# A minibinder against a Carnobacterium helix-turn-helix protein

The surface this binder covers is mostly helical, with hydrophobic patches bordered by charged and polar side chains. It belongs to a helix-turn-helix family protein from Carnobacterium, and the sequence here may be one domain of it.

Target: MNYLGIKIKNKRLLKNLTQAELAYEICTQATISNLESNGNVPTLNILLAIAKRLSIEISELSEIINISDYIKKEEKWNTQVLNRLRMLCSKLKYQEAYDLLLNELKFDELKDRFEFRQYYYYKGITSLLAKDNFADAHFNFNLALSTGEQRELDLFDVLSTNGIAMTYFLDSETDKARTYFDKALLQLNQLMDYLNLNQESLEIIKIYYNTAKFHSSVKEYQKAIELCNFGIALQKQQNMNFELDKLYYEKGFNLYKLGRKKEAEEYYYYAAALAKMDNHDLILDIIKIDMQEFNLTGYTYWE

Starting binder: MEEKSEKEKGEELEKLMKNIAEKFLFFMRHLADRNPDLSAEQLRRRFRALLWLFGVRSRPSEYLADAFDEFVSRYEEKKK

Predicted structure:
């Protein structure tokens, strides 16, 4: 069906433009001719530039084409799979992420070191958290680290080092876990000035939150609070709230363990409010239990 | 208006603990159904990992551990 080509041609003729004039500095005349005659749709950038020149609103295009489907066709398949893996992991749906990785990622179509690092990281983290397979987790995290040049860190190097730490910790190798948690934080500090915080804050927060939970587990409560503070400050700076309820909860817990009960009450309040607003029912229930068990008075739930 | 009695607070705490246990055991039952070859030890490790992921480290983790031991016992009986 060539409804798009008909619309483009009609709008072009209304503006008294030749195909060559419409194409000028956007594409070739042949691109316009193929679009109008055969419905051969150009790249999204070219289509949007053509529409702009013809004063066609985005809403008018949406009546003819599914822009969401069009965008999906232009993205590499593996890029879409990796984005879906990111979202599933952010929701702690590691079994679904494992299945997605095995069934839909096309390993032979991975193009660069960054895509290979992402693949090995997601293979490692899902092997760890979906399959409880420490050997596969270690294998894949180490492959992620060996795939790139050591002098040029990226975020997935840090995530994979953090993943090795988590693997050792869950395997009861606390001293080795500490070594790799410390290494991941050093790597993150080296990388921080080069990160796009608007796009990468989710991963940075996970590193701070997981490392804080480790230090809390080994009774290093002040260190855990400092790591929570870094995550909280980043979210405030970026006007984001990814895991903010969990960061406030973690801070409150560690404040309580240091005997700073009044401060702990404040952060438990913040955590409960955010958890309720975001419909995070499970963490909200955990917060409620802690508040009752620790006698953190001054906050009351009712519904 | 009125403050809750100590009895009412205890009943609310027990209800919250049962509610959390049901949620975690539902998750673990779903996991076990998708992975029927898991051993009891593998289920215990995944349960521990799940608790750590959600930051559960206080009294709920002790309560959940007891409830989960019953789950594993029934899972082992079912496999026979």
């Amino acid at each position: 069906m060539n409804y798009l080509g008909i619309k483009i041609k009609n709008k072009r003729l209304l503006k008294n433009l030749t195909q060559a004039e419409l194409a000028y500095e956007i594409c070739t005349q042949a691109t316009i001719s193929n679009l109008e005659s055969n419905g051969n749709v150009p790249t999204l950038n070219i289509l949007l530039a053509i529409a702009k020149r013809l004063s066609i609103e985005i809403s008018e295009l949406s009546e003819i084409i599914n822009i969401s489907d069009y965008i999906k066709k232009e993205e590499k398949w593996n890029t879409q799979v990796l984005n879906r893996l990111r979202m599933l992991c952010s929701k702690l749906k590691y079994q679904e992420a494992y299945d997605l990785l095995l069934n839909e990622l096309k390993f032979d179509e991975l193009k660069d070191r960054f895509e290979f690092r992402q693949y090995y990281y997601y293979k490692g983290i899902t092997s760890l958290l979906a399959k409880d397979n420490f050997a596969d987790a270690h294998f894949n995290f180490n492959l992620a680290l060996s795939t790139g040049e050591q002098r040029e860190l990226d975020l997935f190097d840090v995530l994979s080092t953090n993943g090795i730490a988590m693997t050792y910790f869950l395997d009861s190798e606390t001293d080795k876990a500490r070594t790799y948690f410390d290494k991941a934080l050093l790597q993150l500090n080296q990388l921080m000035d080069y990160l796009n915080l608007n796009q990468e804050s989710l991963e940075i927060i996970k590193i701070y939150y997981n490392t804080a939970k480790f230090h809390s587990s080994v009774k290093e409560y002040q260190k855990a609070i400092e790591l929570c503070n870094f995550g909280i400050a980043l979210q405030k700076q970026q006007n984001m709230n990814f895991e903010l309820d969990k960061l406030y909860y973690e801070k409150g817990f560690n404040l309580y363990k240091l005997g700073r009960k009044k401060e702990a009450e404040e952060y438990y309040y913040y955590a409960a409010a955010l958890a309720k607003m975001d419909n995070h029912d499970l963490i909200l229930d955990i917060i409620k239990i802690d508040m009752q068990e620790f006698n953190l008075t001054g906050y009351t739930y009712w519904e | 208006m009125e403050e809750k009695s100590e009895k009412e607070k205890g009943e609310e705490l027990e209800k919250l603990m049962k509610n959390i246990a049901e949620k975690f055991l539902f998750f673990m039952r779903h996991l076990a159904d998708r992975n029927p070859d898991l051993s009891a030890e593998q289920l215990r490790r995944r349960f521990r990992a799940l608790l750590w992921l959600f930051g559960v480290r206080s009294r709920p983790s002790e309560y959940l551990a007891d409830a989960f031991d019953e789950f594993v016992s029934r899972y082992e009986e079912k496999k026979k």

The binder has 80 residues, so any higher residue number belongs to the target. Binder helix 1 lies along target L282, D285 and I289. Helix 2 runs from D132 past F169 to L92 and Y94, and the following loop and helix 3 reach E250, F253 and E293.

All structures and binding outcomes here are computed, and none has been measured. Each design is built on, and compared with, the best so far, called the reference.

## Helix 1, helix 2 and the loop

E12R/F24H/R45K is predicted to be strongly unfavorable for binding. In the reference, binder E12 grazes target Q292, F24 rests on L282, and R45 forms a salt bridge with D132. The variant has no reliable pose, so its contacts are unknown and no single edit can be blamed.

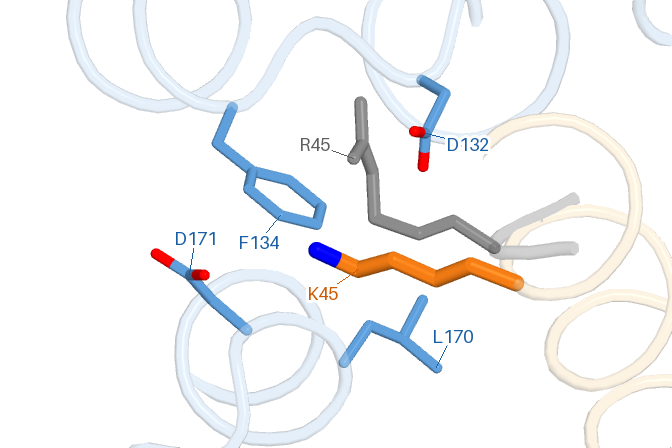
R45K laid onto the reference pose near target D132, F134 and L170, with the old side chain gray, the new one orange and target residues blue. Only one of the repeated predictions is pictured each time, with dashes for its possible hydrogen bonds; only those that persist from model to model count as bonds in the text.

With Q42K/S58T, the binder is expected to bind about as before. Position 42 in helix 2 only brushes target D132 with either side chain. In the loop, T58 gives up the hydrogen bond S58 makes to D290, which suggests that bond is dispensable. The reference stays.

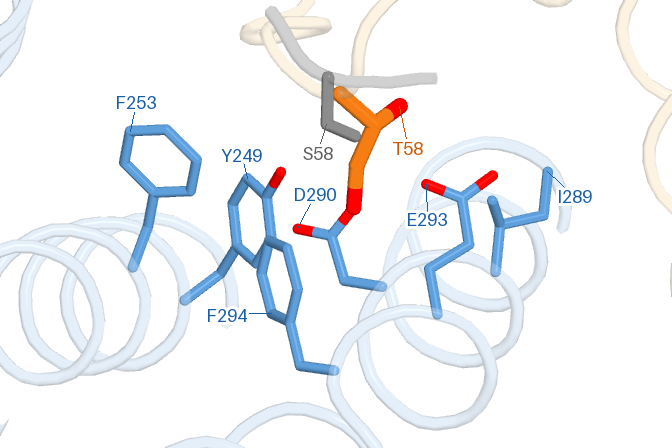
S58T beside target F253, D290, E293 and F294.

For this binder, M17L/F54R/R57I greatly hinders predicted binding, and the pose becomes uncertain. M17 lies against target I289, F54 against L92 and L282, and R57 links to S216, E250 and F253. Putting a charge between leucines and removing the salt bridge to E250 are both plausible costs.

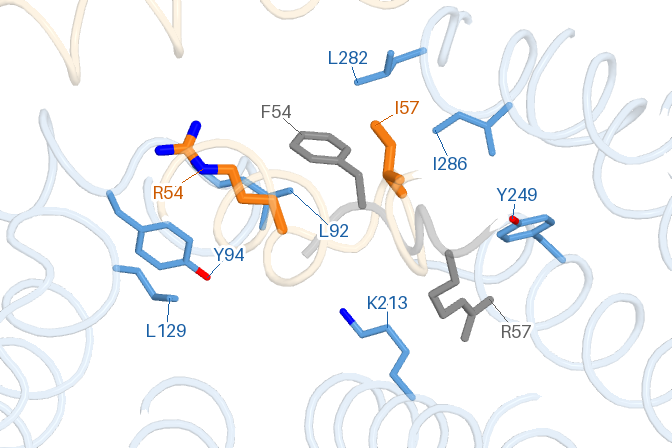
F54R and R57I laid onto the reference pose, with target L92, Y94, Y249 and L282.

The computed outcome of L13F/R45K is a loss of binding. F13 in helix 1 meets target I289 and Q292, as leucine does. K45 loses the salt bridge to D132 and finds no lasting partner, while neighboring R46 loses its hydrogen bond to the A130 backbone. This end of helix 2 may be less well anchored.

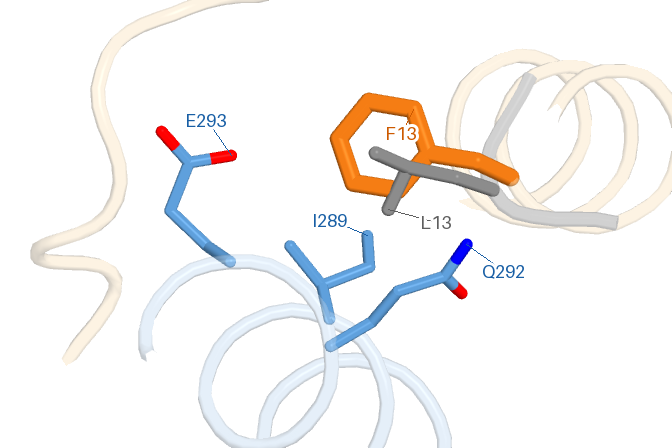
L13F beside target I289, Q292 and E293.

Next to the reference, L16P/F24L is predicted to bind about equally well and is not kept. P16 still touches target D285 and I289 but leaves K288, L24 no longer reaches L282, and the K23–D285 salt bridge disappears. These helix 1 contacts seem to matter little, although proline usually strains a helix.

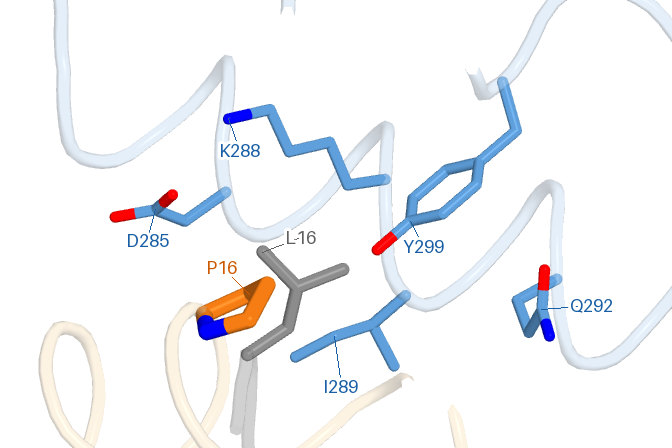
L16P beside target D285, K288 and I289.

L13H/W52Q is modelled as highly unfavorable for binding, with no dependable pose. W52 in helix 2 nestles among target M166, F169, N210 and K213, a space that smaller, polar glutamine probably cannot fill. Histidine also brings polarity next to I289, so either edit could contribute.

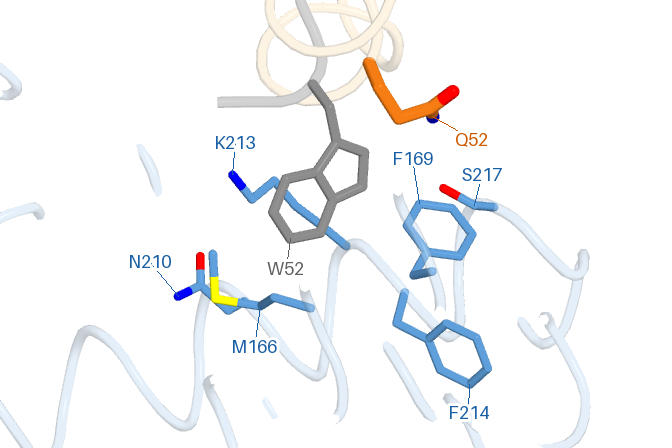
W52Q laid onto the reference pose, among target M166, F169, N210 and K213.

With N19D/G55E, the binder is expected to bind more loosely, and its placement is uncertain. N19 in helix 1 skims target D285, and the backbone of loop residue G55 hydrogen-bonds to Y249. Both edits add negative charge near acidic target residues, D285 and E250, so repulsion is a possible cause.

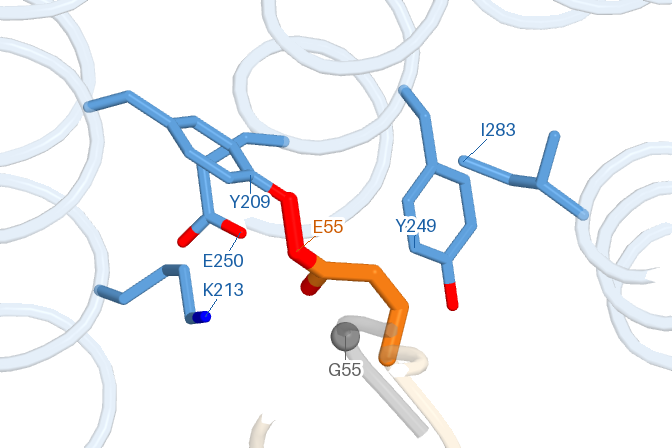
G55E near target Y209, Y249 and E250.

Q42F/R46L/F54W sharply hinders predicted binding and yields no trustworthy pose. Q42 is marginal to the interface, but R46 hydrogen-bonds to the backbone of target A130 and K131, which a leucine side chain cannot do. Tryptophan may also be too bulky for the place F54 occupies against L92 and L282.

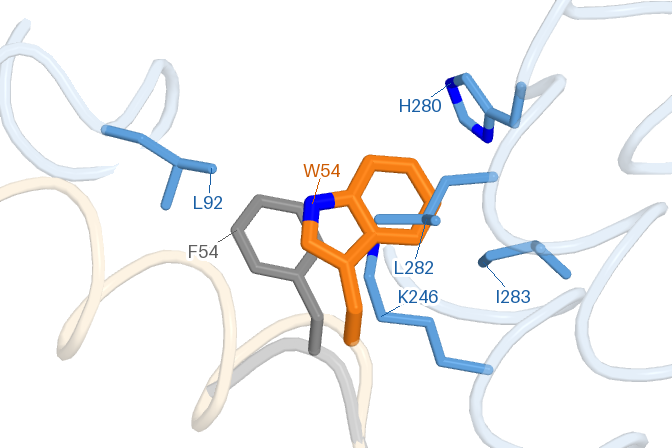
F54W near target L92, H280 and L282.

The computed outcome of E12G/M17P is a large loss, again without a reliable pose. E12 has only a glancing contact with target Q292, while M17 leans on I289. Glycine and proline could both destabilize helix 1, though the tolerance of P16 shows that proline's effect may depend on position.

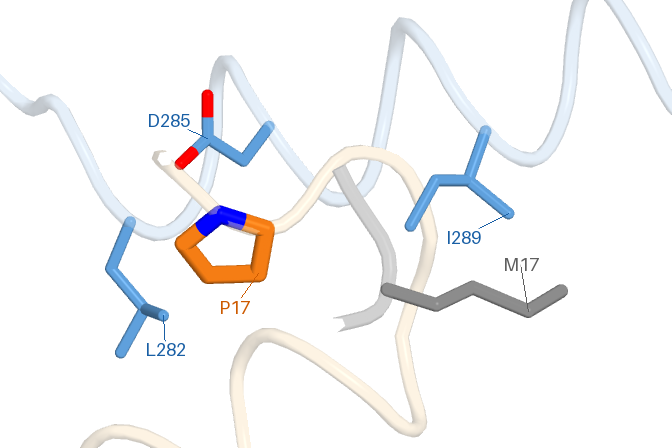
M17P laid onto the reference pose, near target L282, D285 and I289.

## The D132 edge and the L92–L282 patch

Next to the reference, L13I/A49T is predicted to bind better. I13 keeps contact with target Q292 but not I289 in this model. In helix 2, position 49 trades contact with L170 for a hydrogen bond to D132, and W52 now reaches L170. The hydroxyl's pairing with the aspartate may explain the gain, though it is not tested alone. This design becomes the reference.

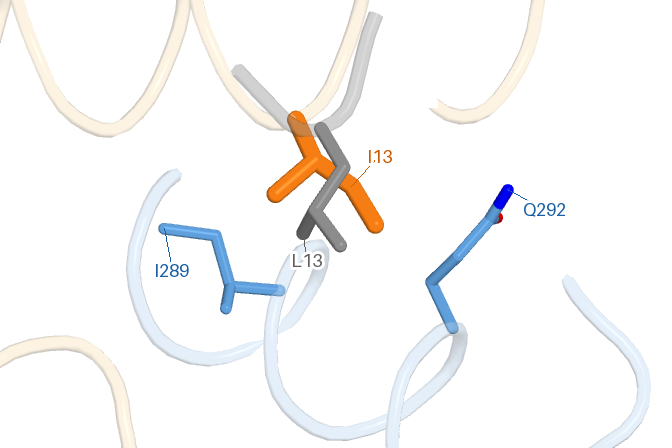
L13I beside target I289 and Q292.

R45K/G55S is modelled as favorable for binding. K45 leaves the salt bridge with target D132 and lies against F134, while R46 takes over that bridge and adds a hydrogen bond to the L129 backbone. S55, small and uncharged, hydrogen-bonds to Y209, where glycine only grazes Y249. R45K also appears in two earlier designs that fare worse, so its value may depend on context, or S55 may supply the gain. Both edits carry forward.

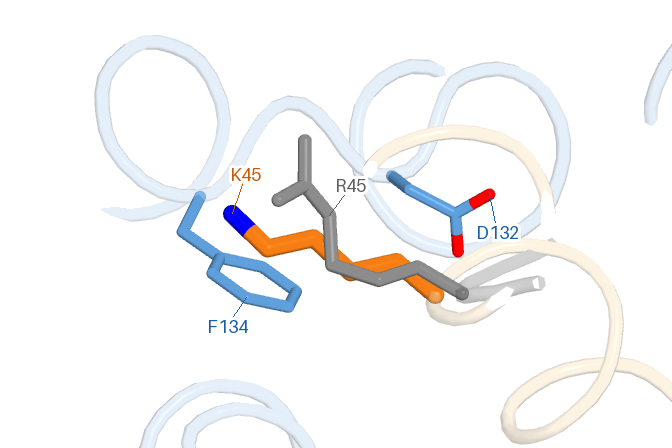
R45K beside target D132 and F134.

With A32I/F54Y/P60L, the binder is expected to bind more tightly. Position 32 in helix 1 has no lasting target contact before or after. Y54 keeps the ring against target L92 and L282. L60 in helix 3 covers I286 as well as the I289 that proline touches, and the R59 backbone gains a hydrogen bond to E293. Wider hydrophobic coverage is a plausible reason, and all three edits enter the reference.

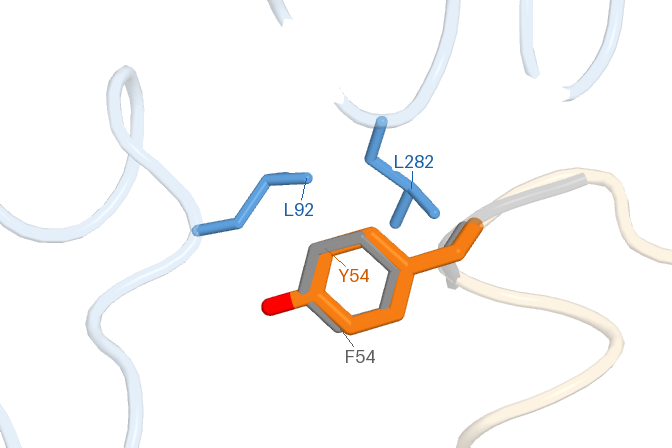
F54Y beside target L92 and L282.

R48A/Y54F hinders predicted binding. A48 loses the hydrogen bond that R48, in helix 2, makes to the backbone of target L170. F54 touches the same leucines as tyrosine, so the lost bond is the more visible explanation, though a role for the tyrosine hydroxyl cannot be excluded. The reference keeps R48 and Y54.

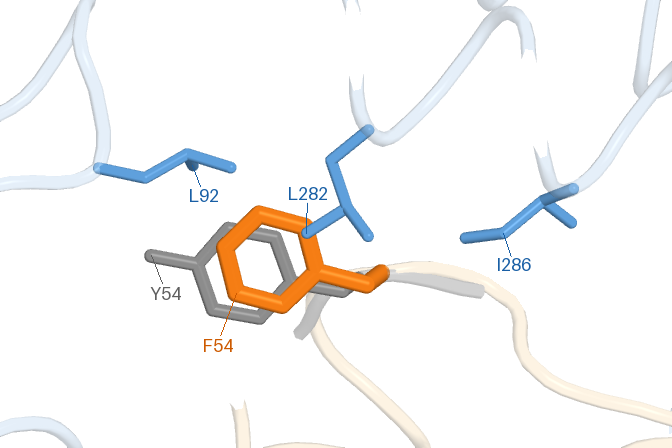
Y54F beside target L92, L282 and I286.

## The I289 face, the Y94 patch and the loop

The computed outcome of I13M/T49N is weaker binding. M13 meets target I289 and Q292, as I13 does in the current reference. N49 shifts to L170, giving up threonine's contact with L129 and its hydrogen bond to D132, and R46 loses its bond to the L129 backbone. Polarity alone does not appear sufficient at position 49, where threonine's shorter, branched shape may fit better.

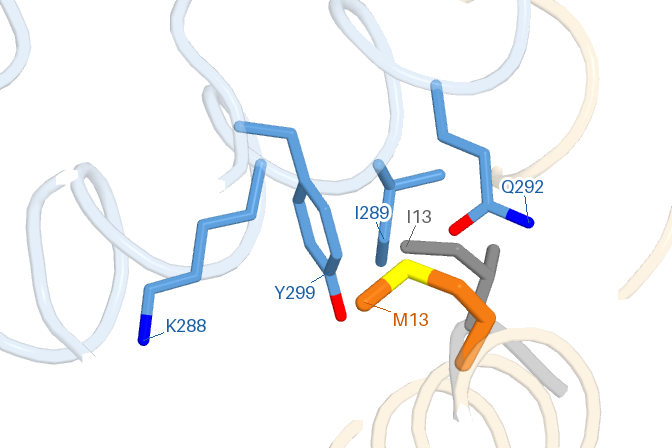
I13M beside target K288, I289 and Q292.

Next to the reference, L53W/R59Y is predicted to bind far worse. W53 in helix 2 keeps target L92 and Y94 and adds L129, but Y54 loses L92 and R46 loses its bond to L129. Y59 lies against I289 and E293 without the backbone hydrogen bond to E293. The larger ring at 53 may crowd its neighbors, despite making more contact itself.

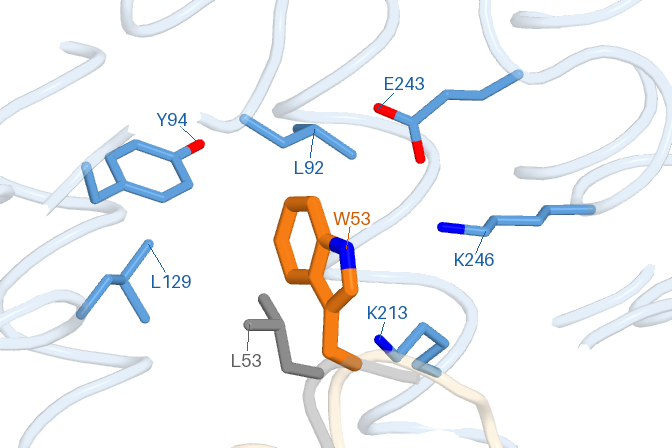
L53W among target L92, Y94 and L129.

M17F/S58R is modelled as strongly unfavorable for binding. F17 touches target I289, as methionine does. R58 presses against F253 and F294, which serine only brushes, but brings a positive charge close to K257, and the R59 backbone bond to E293 is lost. Repulsion and a displaced loop could be responsible, though F17 may share the cost.

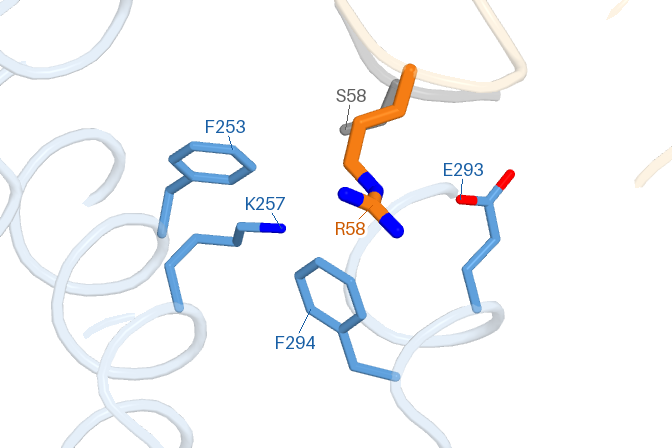
S58R among target F253, K257, E293 and F294.

## What the target wants

The best design carries L13I/A32I/R45K/A49T/F54Y/G55S/P60L. It is predicted to bind far better than the starting binder, and its modelled interface is confident.

Final binder: MEEKSEKEKGEEIEKLMKNIAEKFLFFMRHLIDRNPDLSAEQLRKRFRTLLWLYSVRSRLSEYLADAFDEFVSRYEEKKK

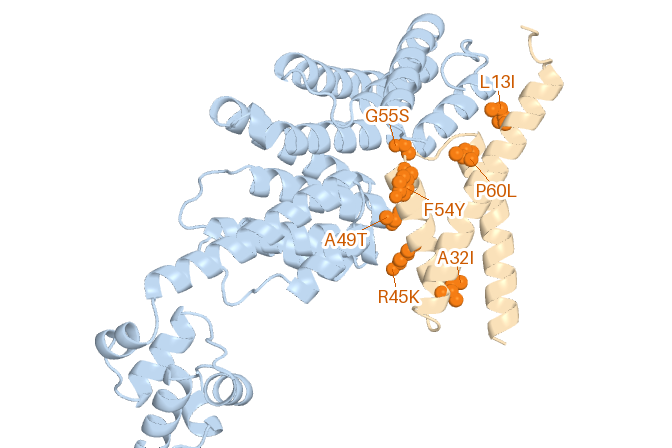
The final complex, with the target pale blue, the binder pale orange and side chains that differ from the start as orange spheres.

Since edits always come in groups, the preferences at individual positions are inferences. The predictions favor a hydrophobic center on binder helix 2: tryptophan at 52 against target M166, F169 and L170, leucine at 53 against L92 and Y94, and a tyrosine-sized ring at 54 against L92 and L282. Aliphatic side chains at 13, 17, 20 and 60 cover the target face from L282 to Q292.

Around that center, they favor well-placed polar groups: R46 and T49 toward target D132, R48 toward the L170 backbone, S55 toward Y209 and R57 toward E250. Lysine at 45 works in this setting, with R46 holding the salt bridge.

The predictions argue against shrinking W52, enlarging 53, or placing arginine or tryptophan at 54. They also disfavor acidic residues at 19 and 55, arginine at 58 near target K257, and proline at 17.